Client: What surface does this antibody Fv cover on its target, a DUF1902 domain-containing protein from Alphaproteobacteria?

Target: MSSYTVHARWDPTSATWWTDGEDIPGLTCQADSFEELVDVIFELGPELLRDNGIEPLGQSVEINVVAERRATACIAA

Starting design: VH: QVQLKQSGPGLVQPGGSLSITCTVSGFSSENLGDHWVRQSPGKGLEWLGVISSDGDTDYNTPFTSRLSINKDNSKSQVFFKMNSLQSNDTAIYYCARTIRSRRSPLDYWGQGTLVTVSA VL: DIQMTQSPVILSVSPGERVSFSCRASQSLSLRLHWYQQRTNGSPRLLIKYRSFLQSGIPSRFSGSGSGTDFTLSINSVESEDIADYYCQQSKSDPLTFGAGTKLELK

Predicted starting complex, target first:
């Protein structure tokens, strides 16, 4: 059973979560919340894998979504 | 292939009730929502409600007092019932199904059932 | 409820022209905006899901774009089979709501 890791990244300028299609080809999207992006990843990911010929119809796959968000914080007195 | 077939057209007297059966075929194991949508010249496409795979229902607010959606998974059937119809309920009624989430797009649609409420 | 506003009401174009359909939502939808085609005497048919993803079997001349509250469906070279009504629909919150539609016709 194949496993895929999809990286969700935060863009502080636009205040959105995004994926760039490197993890699952064609899965390039941007959402206002992590929950929305995760929903779309799980809905579209398998379809893109099938339509791109990477996985056959009826195959089960594992999709792992990993999020990264960085910020600088100041230690207050 | 997935097909949704609806019971035939209806003529309803004012104040009467409407029942439509949607039979689903060609579907694999999981679905997350069976929706009902109607289409009329005055209101366009109007969402009426949904029944989830576990039987939970949610109805559009104007219809909560007169709409009932039920299902029989063993027969792959979804049942739509609406009471107290009036002339402005004349419309084409559709069943539609989502696959992964009840908030997914409506991937599959029935052929529609024309319902006329006579004056 | 989320209000969906489509414009214009009617688009009249010649075959081969590019056409764009506008849809505006009363709230940000993020990705939960979908487009449907309805030919005369037909049921609605899903064209574009999640703003820009083409449904399987839909010709590549169709595309979707937009963000936030403003969304666009485009046909880059209109064919006679594209004559239909086009609807946007949001799935961000219940009740699900549709735009009033834009009719595409040939000149």
């Amino acid at each position: 059973m194949s496993s895929y890791t999809v990286h969700a990244r935060w863009d502080p300028t636009s205040a959105t979560w995004w994926t760039d299609g490197e993890d699952i080809p064609g899965l390039t999207c941007q959402a206002d919340s992590f929950e929305e992006l995760v929903d779309v990843i799980f809905e579209l990911g398998p379809e893109l894998l099938r339509d791109n010929g990477i996985e056959p119809l009826g195959q089960s796959v594992e999709i792992n979504v990993v999020a990264e968000r960085r910020a600088t914080a100041c230690i207050a007195a | 292939q997935v097909q949704l077939k609806q019971s035939g057209p209806g003529l309803v007297q004012p104040g009467g009730s409407l029942s439509i059966t949607c039979t689903v075929s060609g579907f694999s194991s999981e679905n997350l929502g069976d929706h009902w949508v109607r289409q009329s010249p005055g209101k366009g496409l109007e969402w009426l409600g949904v029944i989830s795979s576990d039987g939970d229902t949610d109805y559009n607010t104007p219809f909560t007092s007169r709409l009932s959606i039920n299902k029989d998974n063993s027969k792959s059937q979804v049942f739509f019932k609406m009471n107290s119809l009036q002339s402005n309920d004349t419309a084409i009624y559709y069943c539609a199904r989502t696959i992964r989430s009840r908030r997914s797009p409506l991937d599959y649609w029935g052929q529609g059932t024309l319902v006329t409420v006579s004056a | 409820d989320i209000q969906m506003t489509q414009s214009p009401v009617i688009l009249s174009v010649s075959p081969g022209e590019r056409v764009s359909f506008s849809c505006r939502a009363s709230q940000s939808l993020s990705l939960r905006l979908h487009w449907y085609q309805q030919r005369t005497n037909g049921s609605p048919r899903l064209l574009i899901k999640y703003r820009s993803f083409l449904q399987s079997g839909i010709p590549s001349r169709f595309s979707g774009s937009g963000s936030g509250t403003d969304f666009t469906l485009s046909i880059n070279s209109v064919e006679s089979e594209d004559i239909a009504d086009y609807y946007c629909q949001q799935s961000k919150s219940d009740p699900l709501t549709f735009g009033a539609g834009t009719k595409l016709e040939l000149k």

Consultant: It covers a short strand, including Cys29 and Ala31, and a helical face bearing Val40 and Leu44. Acidic residues lie alongside: Asp32, Glu36, Asp39, Glu43 and Glu47. All structures and outcomes here come from computation, not from experiment. H: and L: mark the binder's heavy and light chains, unprefixed residues belong to the target, and numbering is sequential along each chain.

Client: What does L:Ser28Asn + L:Leu31Phe do in CDR-L1?

Consultant: The modelled interface deteriorates. Originally L:Ser28 hydrogen-bonds to Asp32, and L:Leu31 nestles against Cys29, Gln30, Ala31 and Val40. The variant cannot be placed reliably, so its contacts are unknown. The starting sequence remains the working design, the best so far and the basis for comparison.

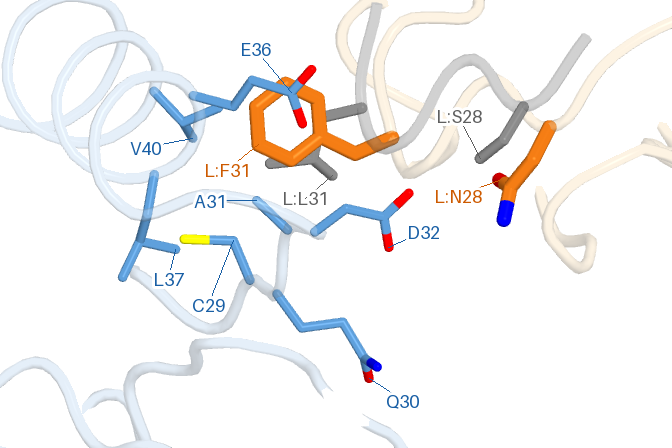
L:Ser28Asn + L:Leu31Phe near Cys29, Asp32 and Val40, with old side chains gray, new ones orange and target residues blue. The close-ups each come from a single predicted structure, whose polar contacts are dashed; the text goes by what most predictions agree on, which may be fewer bonds.

Client: And L:Leu31Asn + L:Lys92Asn?

Consultant: Here the modelled interface deteriorates sharply. The pair removes both the leucine's hydrophobic side chain and the CDR-L3 lysine's salt bridge to Glu36. Either could matter, and there is no trustworthy structure showing what the asparagines do.

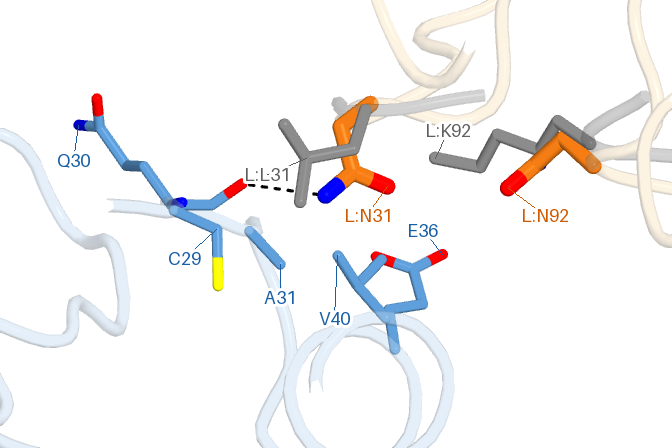
L:Leu31Asn + L:Lys92Asn beside Cys29, Glu36 and Val40.

Client: How does L:Leu29Tyr + L:Leu31Phe fare?

Consultant: The modelled interface holds about level, and the working design stays. L:29 trades a faint contact with Glu36 for one with Asp32. The phenylalanine keeps Cys29 and Gln30 but loses Ala31 and Val40, while L:Ser28 and L:Ser30 let go of Asp32. The contacts do not explain why these losses cost so little.

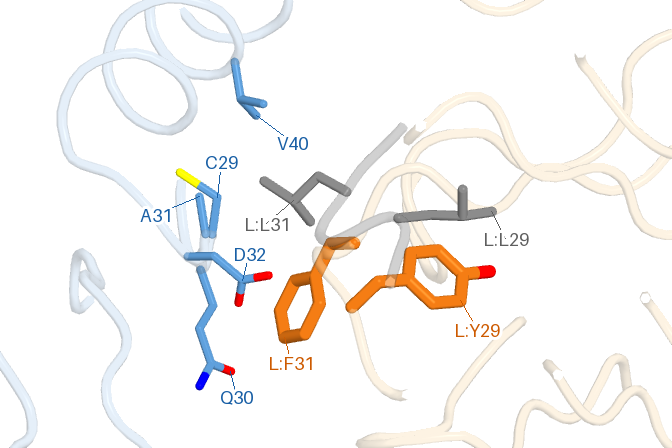
L:Leu29Tyr + L:Leu31Phe with Cys29, Gln30 and Asp32.

Client: What about L:Arg51Ile in CDR-L2?

Consultant: The modelled interface improves greatly, and this becomes the working design. The arginine's hydrogen bond to the Gln30 backbone goes, isoleucine makes no lasting contact, and L:Leu31 also leaves Gln30. Contacts alone cannot account for the gain; perhaps a long, charged side chain is costly to accommodate beside the strand.

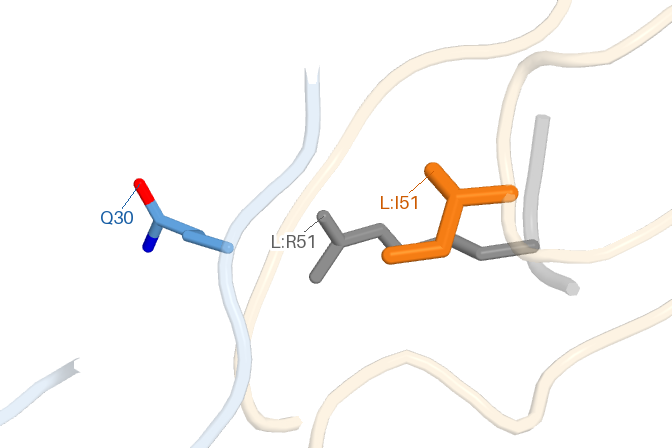
L:Arg51Ile next to Gln30.

Client: What happens with H:Arg100Asp in CDR-H3?

Consultant: It makes the modelled interface deteriorate. Arginine lies against Glu43 and hydrogen-bonds to its backbone. Aspartate still touches Glu43, but loses the bond and brings two negative charges together, which probably repel.

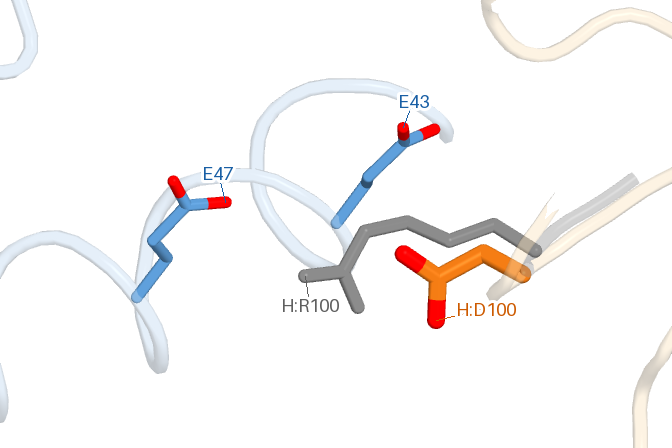
H:Arg100Asp with Glu43 and Glu47.

Client: And L:Leu29Ala + L:Lys92Arg?

Consultant: The modelled interface improves, so both substitutions are carried forward. Neither residue at L:29 has a persistent target contact. At L:92, lysine pairs only with Glu36, whereas arginine rests against Asp32 and forms salt bridges to both acids. Its broad guanidinium group plausibly helps, though the two substitutions are not tested separately.

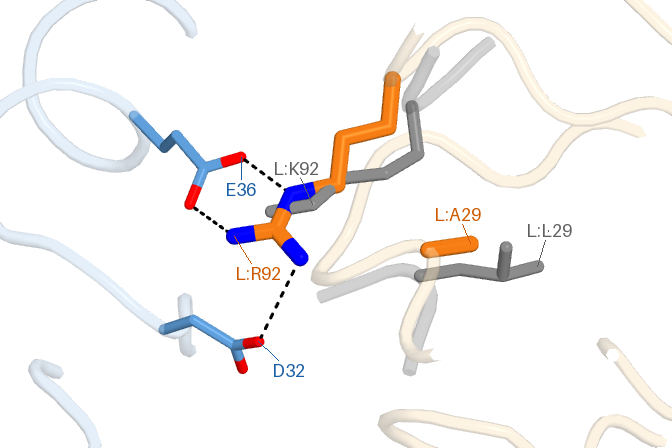
L:Leu29Ala + L:Lys92Arg near Asp32 and Glu36.

Client: What comes of H:Ile99Gly + L:Arg32Phe?

Consultant: This pair improves the modelled interface and joins the working design. In CDR-L1, L:32 exchanges a salt bridge with Asp39 for aromatic packing against Glu36 and Val40. H:99 has no stable target contact before or after, but H:Arg103 gains a salt bridge to Glu36. The ring may cover the helix better, and glycine may let CDR-H3 adjust; their shares are unresolved.

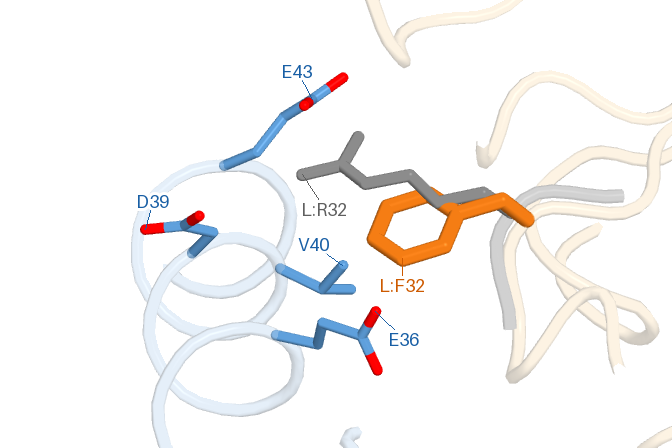
L:Arg32Phe beside Glu36, Asp39 and Val40.

Client: How about L:Leu31Asn + L:Lys49Tyr?

Consultant: The modelled interface deteriorates badly. In the working design, L:Leu31 touches Cys29, Ala31 and Val40, while the framework residue L:Lys49 leans on Leu44 and pairs with Glu47. Losing hydrophobic packing and a charge pair could explain it, but the variant's position on the target is too uncertain to tell.

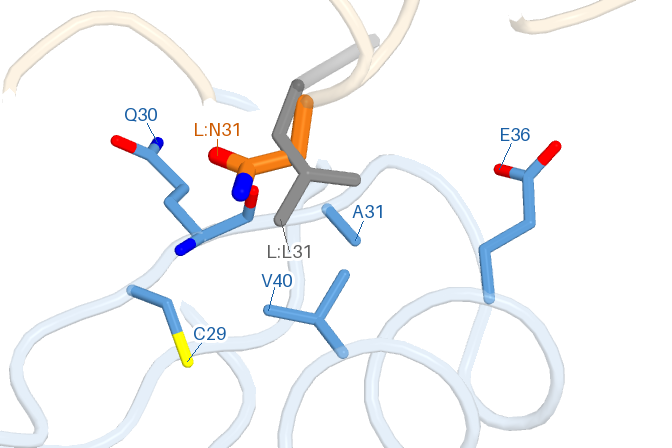
L:Leu31Asn among Cys29, Ala31 and Val40.

Client: What does H:Arg103Asn + L:Ser30Ile give?

Consultant: A large deterioration of the modelled interface. Asparagine only grazes Glu36, where arginine makes a salt bridge. Isoleucine still touches Asp32 but lacks the serine hydroxyl that bonds to Glu36 and the Asp32 backbone. L:Ser28, L:Phe32 and L:Phe53 each lose a contact too. Gains along the helix, at Asp39, Phe42 and Glu43, apparently cannot compensate.

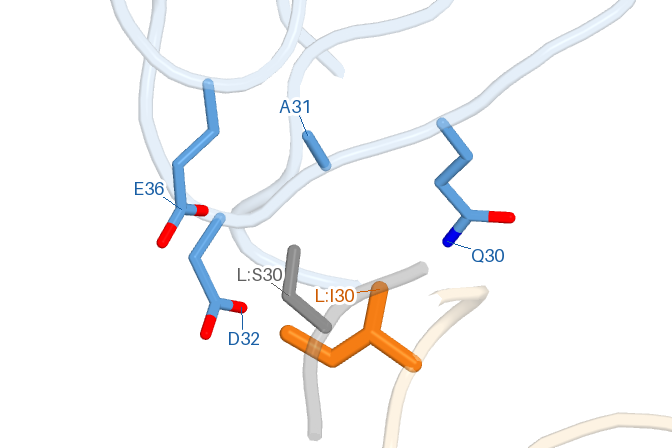
L:Ser30Ile near Asp32 and Glu36.

Client: And L:Leu31Phe + L:Arg92Phe?

Consultant: The modelled interface deteriorates steeply. L:Phe31 touches Gln30 in place of Ala31. L:Phe92 stays against Asp32 but cannot form either salt bridge, and both L:Ser28 and L:Ser30 lose their bonds to Asp32. CDR-H3 adds some packing, but stripping polar partners from this acidic patch likely outweighs it.

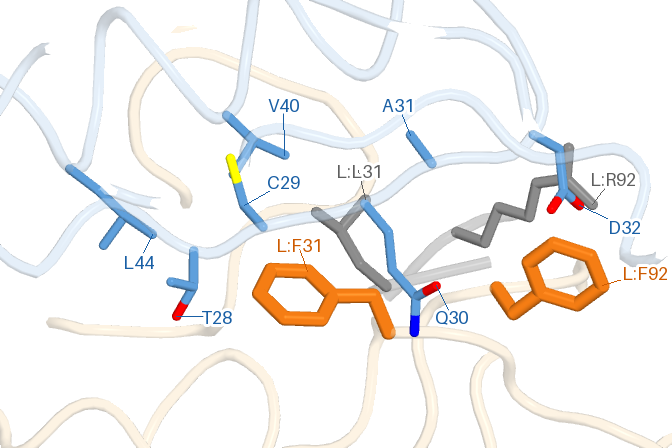
L:Leu31Phe + L:Arg92Phe with Cys29, Gln30, Asp32 and Val40.

Client: What is the effect of L:Ser28Lys?

Consultant: With lysine, the modelled interface deteriorates. The serine's hydrogen bond to Asp32 gives way to a glancing contact. An opposite charge seems of little use unless the side chain actually settles against the acid.

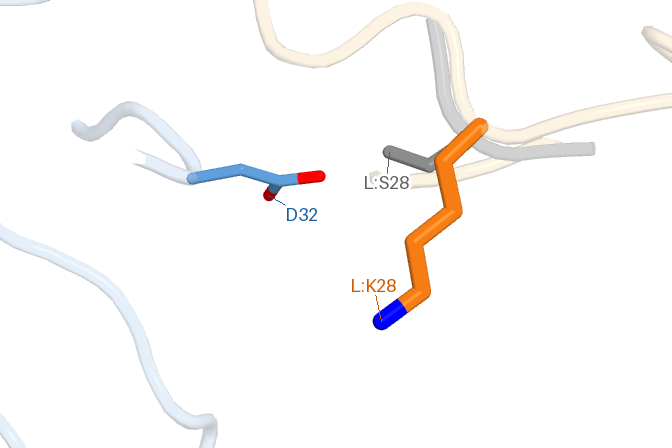
L:Ser28Lys beside Asp32.

Client: And of H:Arg103Lys?

Consultant: The modelled interface is essentially unchanged, so arginine stays. Lysine gives up the Glu36 salt bridge and finds no regular partner, while L:Phe53 picks up Leu48. That bridge appears dispensable, possibly because L:Ser30 and L:Arg92 also engage Glu36.

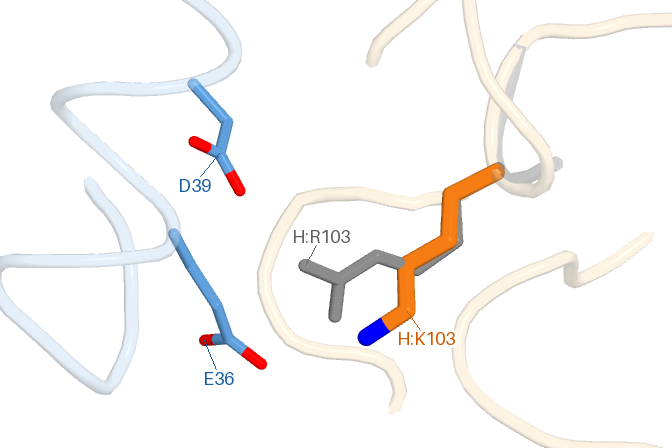
H:Arg103Lys with Glu36 and Asp39.

Client: How does L:Leu31Tyr turn out?

Consultant: The modelled interface deteriorates markedly. Tyrosine adds a hydrogen bond to the Thr28 backbone and touches Gln30, but loses Ala31. Nearby, L:Tyr50 loses its bond to Glu43 and L:Phe53 shifts from Cys29 to Leu48. The larger ring probably unsettles its neighbours, and new contacts from H:Arg100 do not make up for that.

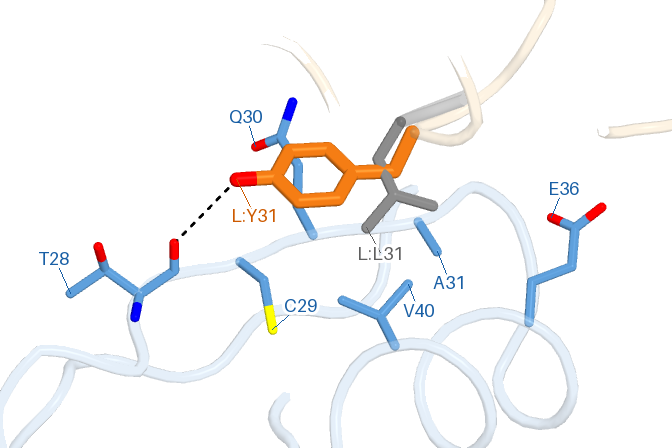
L:Leu31Tyr near Thr28, Cys29, Ala31 and Val40.

Client: What about H:Pro105Ala + L:Ser28Arg?

Consultant: The modelled interface stays much the same, and neither is kept. In CDR-H3, alanine drops the proline's marginal contact with Glu43. Arginine replaces the serine's hydrogen bond to Asp32 with a salt bridge, which may be an even trade. L:Lys49 gains a bridge to Glu43 and L:Phe53 reaches Leu48, without net benefit.

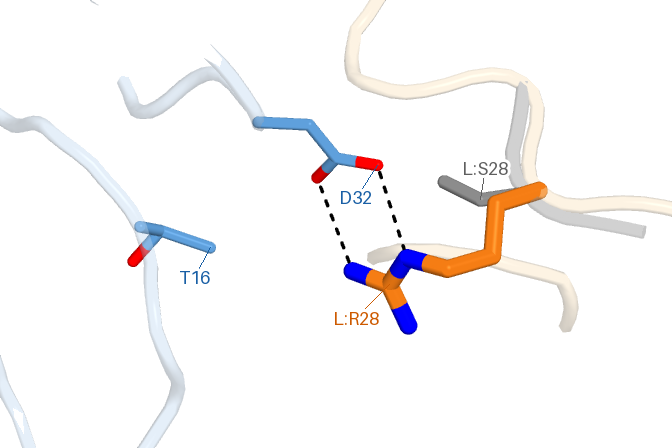
L:Ser28Arg with Thr16 and Asp32.

Client: What does L:Leu31Asn do by itself?

Consultant: Even alone, it makes the modelled interface deteriorate severely. Asparagine keeps Val40 and hydrogen-bonds to the Gln30 backbone, but abandons Cys29 and Ala31, and the bond from L:Tyr50 to Glu43 disappears. A polar bond looks like a poor replacement for hydrophobic packing here, which may also bear on the earlier pairs containing this substitution.

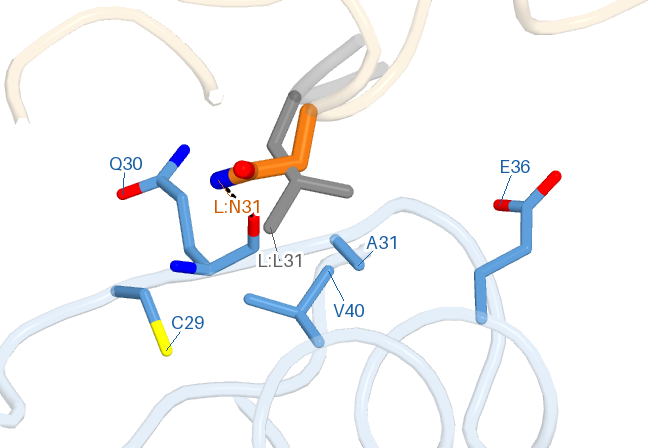
L:Leu31Asn beside Cys29, Gln30, Ala31 and Val40.

Client: And L:Leu31Val + L:Phe53Met?

Consultant: The modelled interface deteriorates greatly. The shorter valine touches Gln30 and Ala31 but misses Cys29 and Val40. In CDR-L2, methionine keeps Leu44 and adds Leu48, yet loses the ring's contacts with Leu27 and Cys29. Both replacements are hydrophobic, suggesting that shape matters too, though neither can be blamed alone.

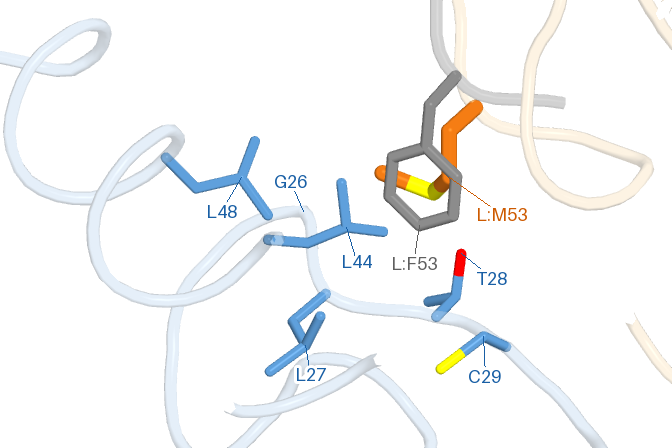
L:Phe53Met among Leu27, Cys29, Leu44 and Leu48.

Client: Where does H:Arg103Gly + L:Leu31Tyr lead?

Consultant: To a sharp deterioration in the modelled interface. Glycine removes the salt bridge to Glu36. Tyrosine bonds to the Thr28 backbone and this time retains all the leucine's partners, yet L:Tyr50 again loses its Glu43 bond and L:Phe53 leaves Cys29. H:Ser101 takes over from H:Ser104 in bonding to Glu43. The recurring losses support the idea that tyrosine disturbs its neighbours.

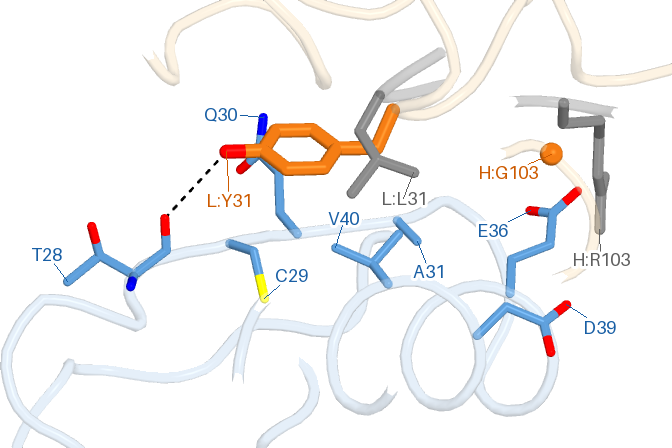
H:Arg103Gly + L:Leu31Tyr with Thr28, Cys29, Glu36 and Val40.

Client: How does H:Ser104Thr + L:Tyr50Ala fare?

Consultant: The modelled interface deteriorates by a wide margin. L:Tyr50 in CDR-L2 spreads across Val40, Glu43 and Leu44 and hydrogen-bonds to Glu43, whereas alanine scarcely reaches the helix. Threonine touches Glu43 without the serine's hydrogen bond. The missing ring is a likely cause, but both substitutions remove a bond to that acid.

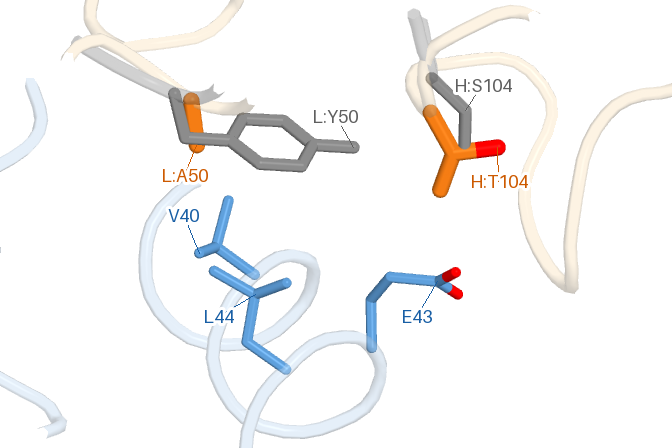
H:Ser104Thr + L:Tyr50Ala near Val40, Glu43 and Leu44.

Client: Which design comes out best overall?

Consultant: The one carrying H:Ile99Gly + L:Leu29Ala + L:Arg32Phe + L:Arg51Ile + L:Lys92Arg. Its modelled interface is greatly improved over the start and is predicted with confidence.

Final design: VH: QVQLKQSGPGLVQPGGSLSITCTVSGFSSENLGDHWVRQSPGKGLEWLGVISSDGDTDYNTPFTSRLSINKDNSKSQVFFKMNSLQSNDTAIYYCARTGRSRRSPLDYWGQGTLVTVSA VL: DIQMTQSPVILSVSPGERVSFSCRASQSASLFLHWYQQRTNGSPRLLIKYISFLQSGIPSRFSGSGSGTDFTLSINSVESEDIADYYCQQSRSDPLTFGAGTKLELK

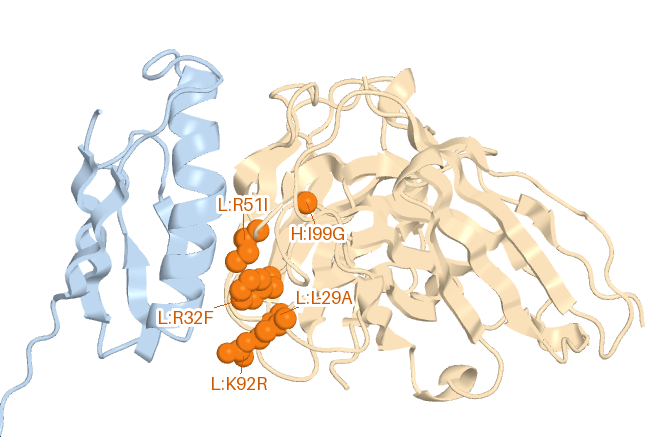
The whole final complex, with the target pale blue, the binder pale orange and side chains that differ from the start as orange spheres.

Client: So what does this target want from a binder?

Consultant: The predictions favor a closely fitted hydrophobic centre, supplied by the light chain. Leucine at L:31 spans Cys29, Ala31 and Val40, and no variant replacing it does better. Aromatic rings surround it: L:Phe32 on Glu36 and Val40, L:Tyr50 along the helix, and L:Phe53 across Leu27, Cys29 and Leu44. The evidence for those rings comes from paired substitutions.

Around that centre, they favor well-placed partners for the acids: L:Arg92 and L:Ser30 for Asp32 and Glu36, L:Ser28 for Asp32, the hydroxyls of L:Tyr50 and H:Ser104 for Glu43, and L:Lys49 for Glu47. At L:51 they strongly prefer isoleucine to arginine, even without a direct contact.

They argue against asparagine or tyrosine at L:31, an acid at H:100 beside Glu43, and lysine at L:28. On this surface, an extra hydrogen bond or positive charge is not expected to help if it costs the central packing or an existing bond to an acid.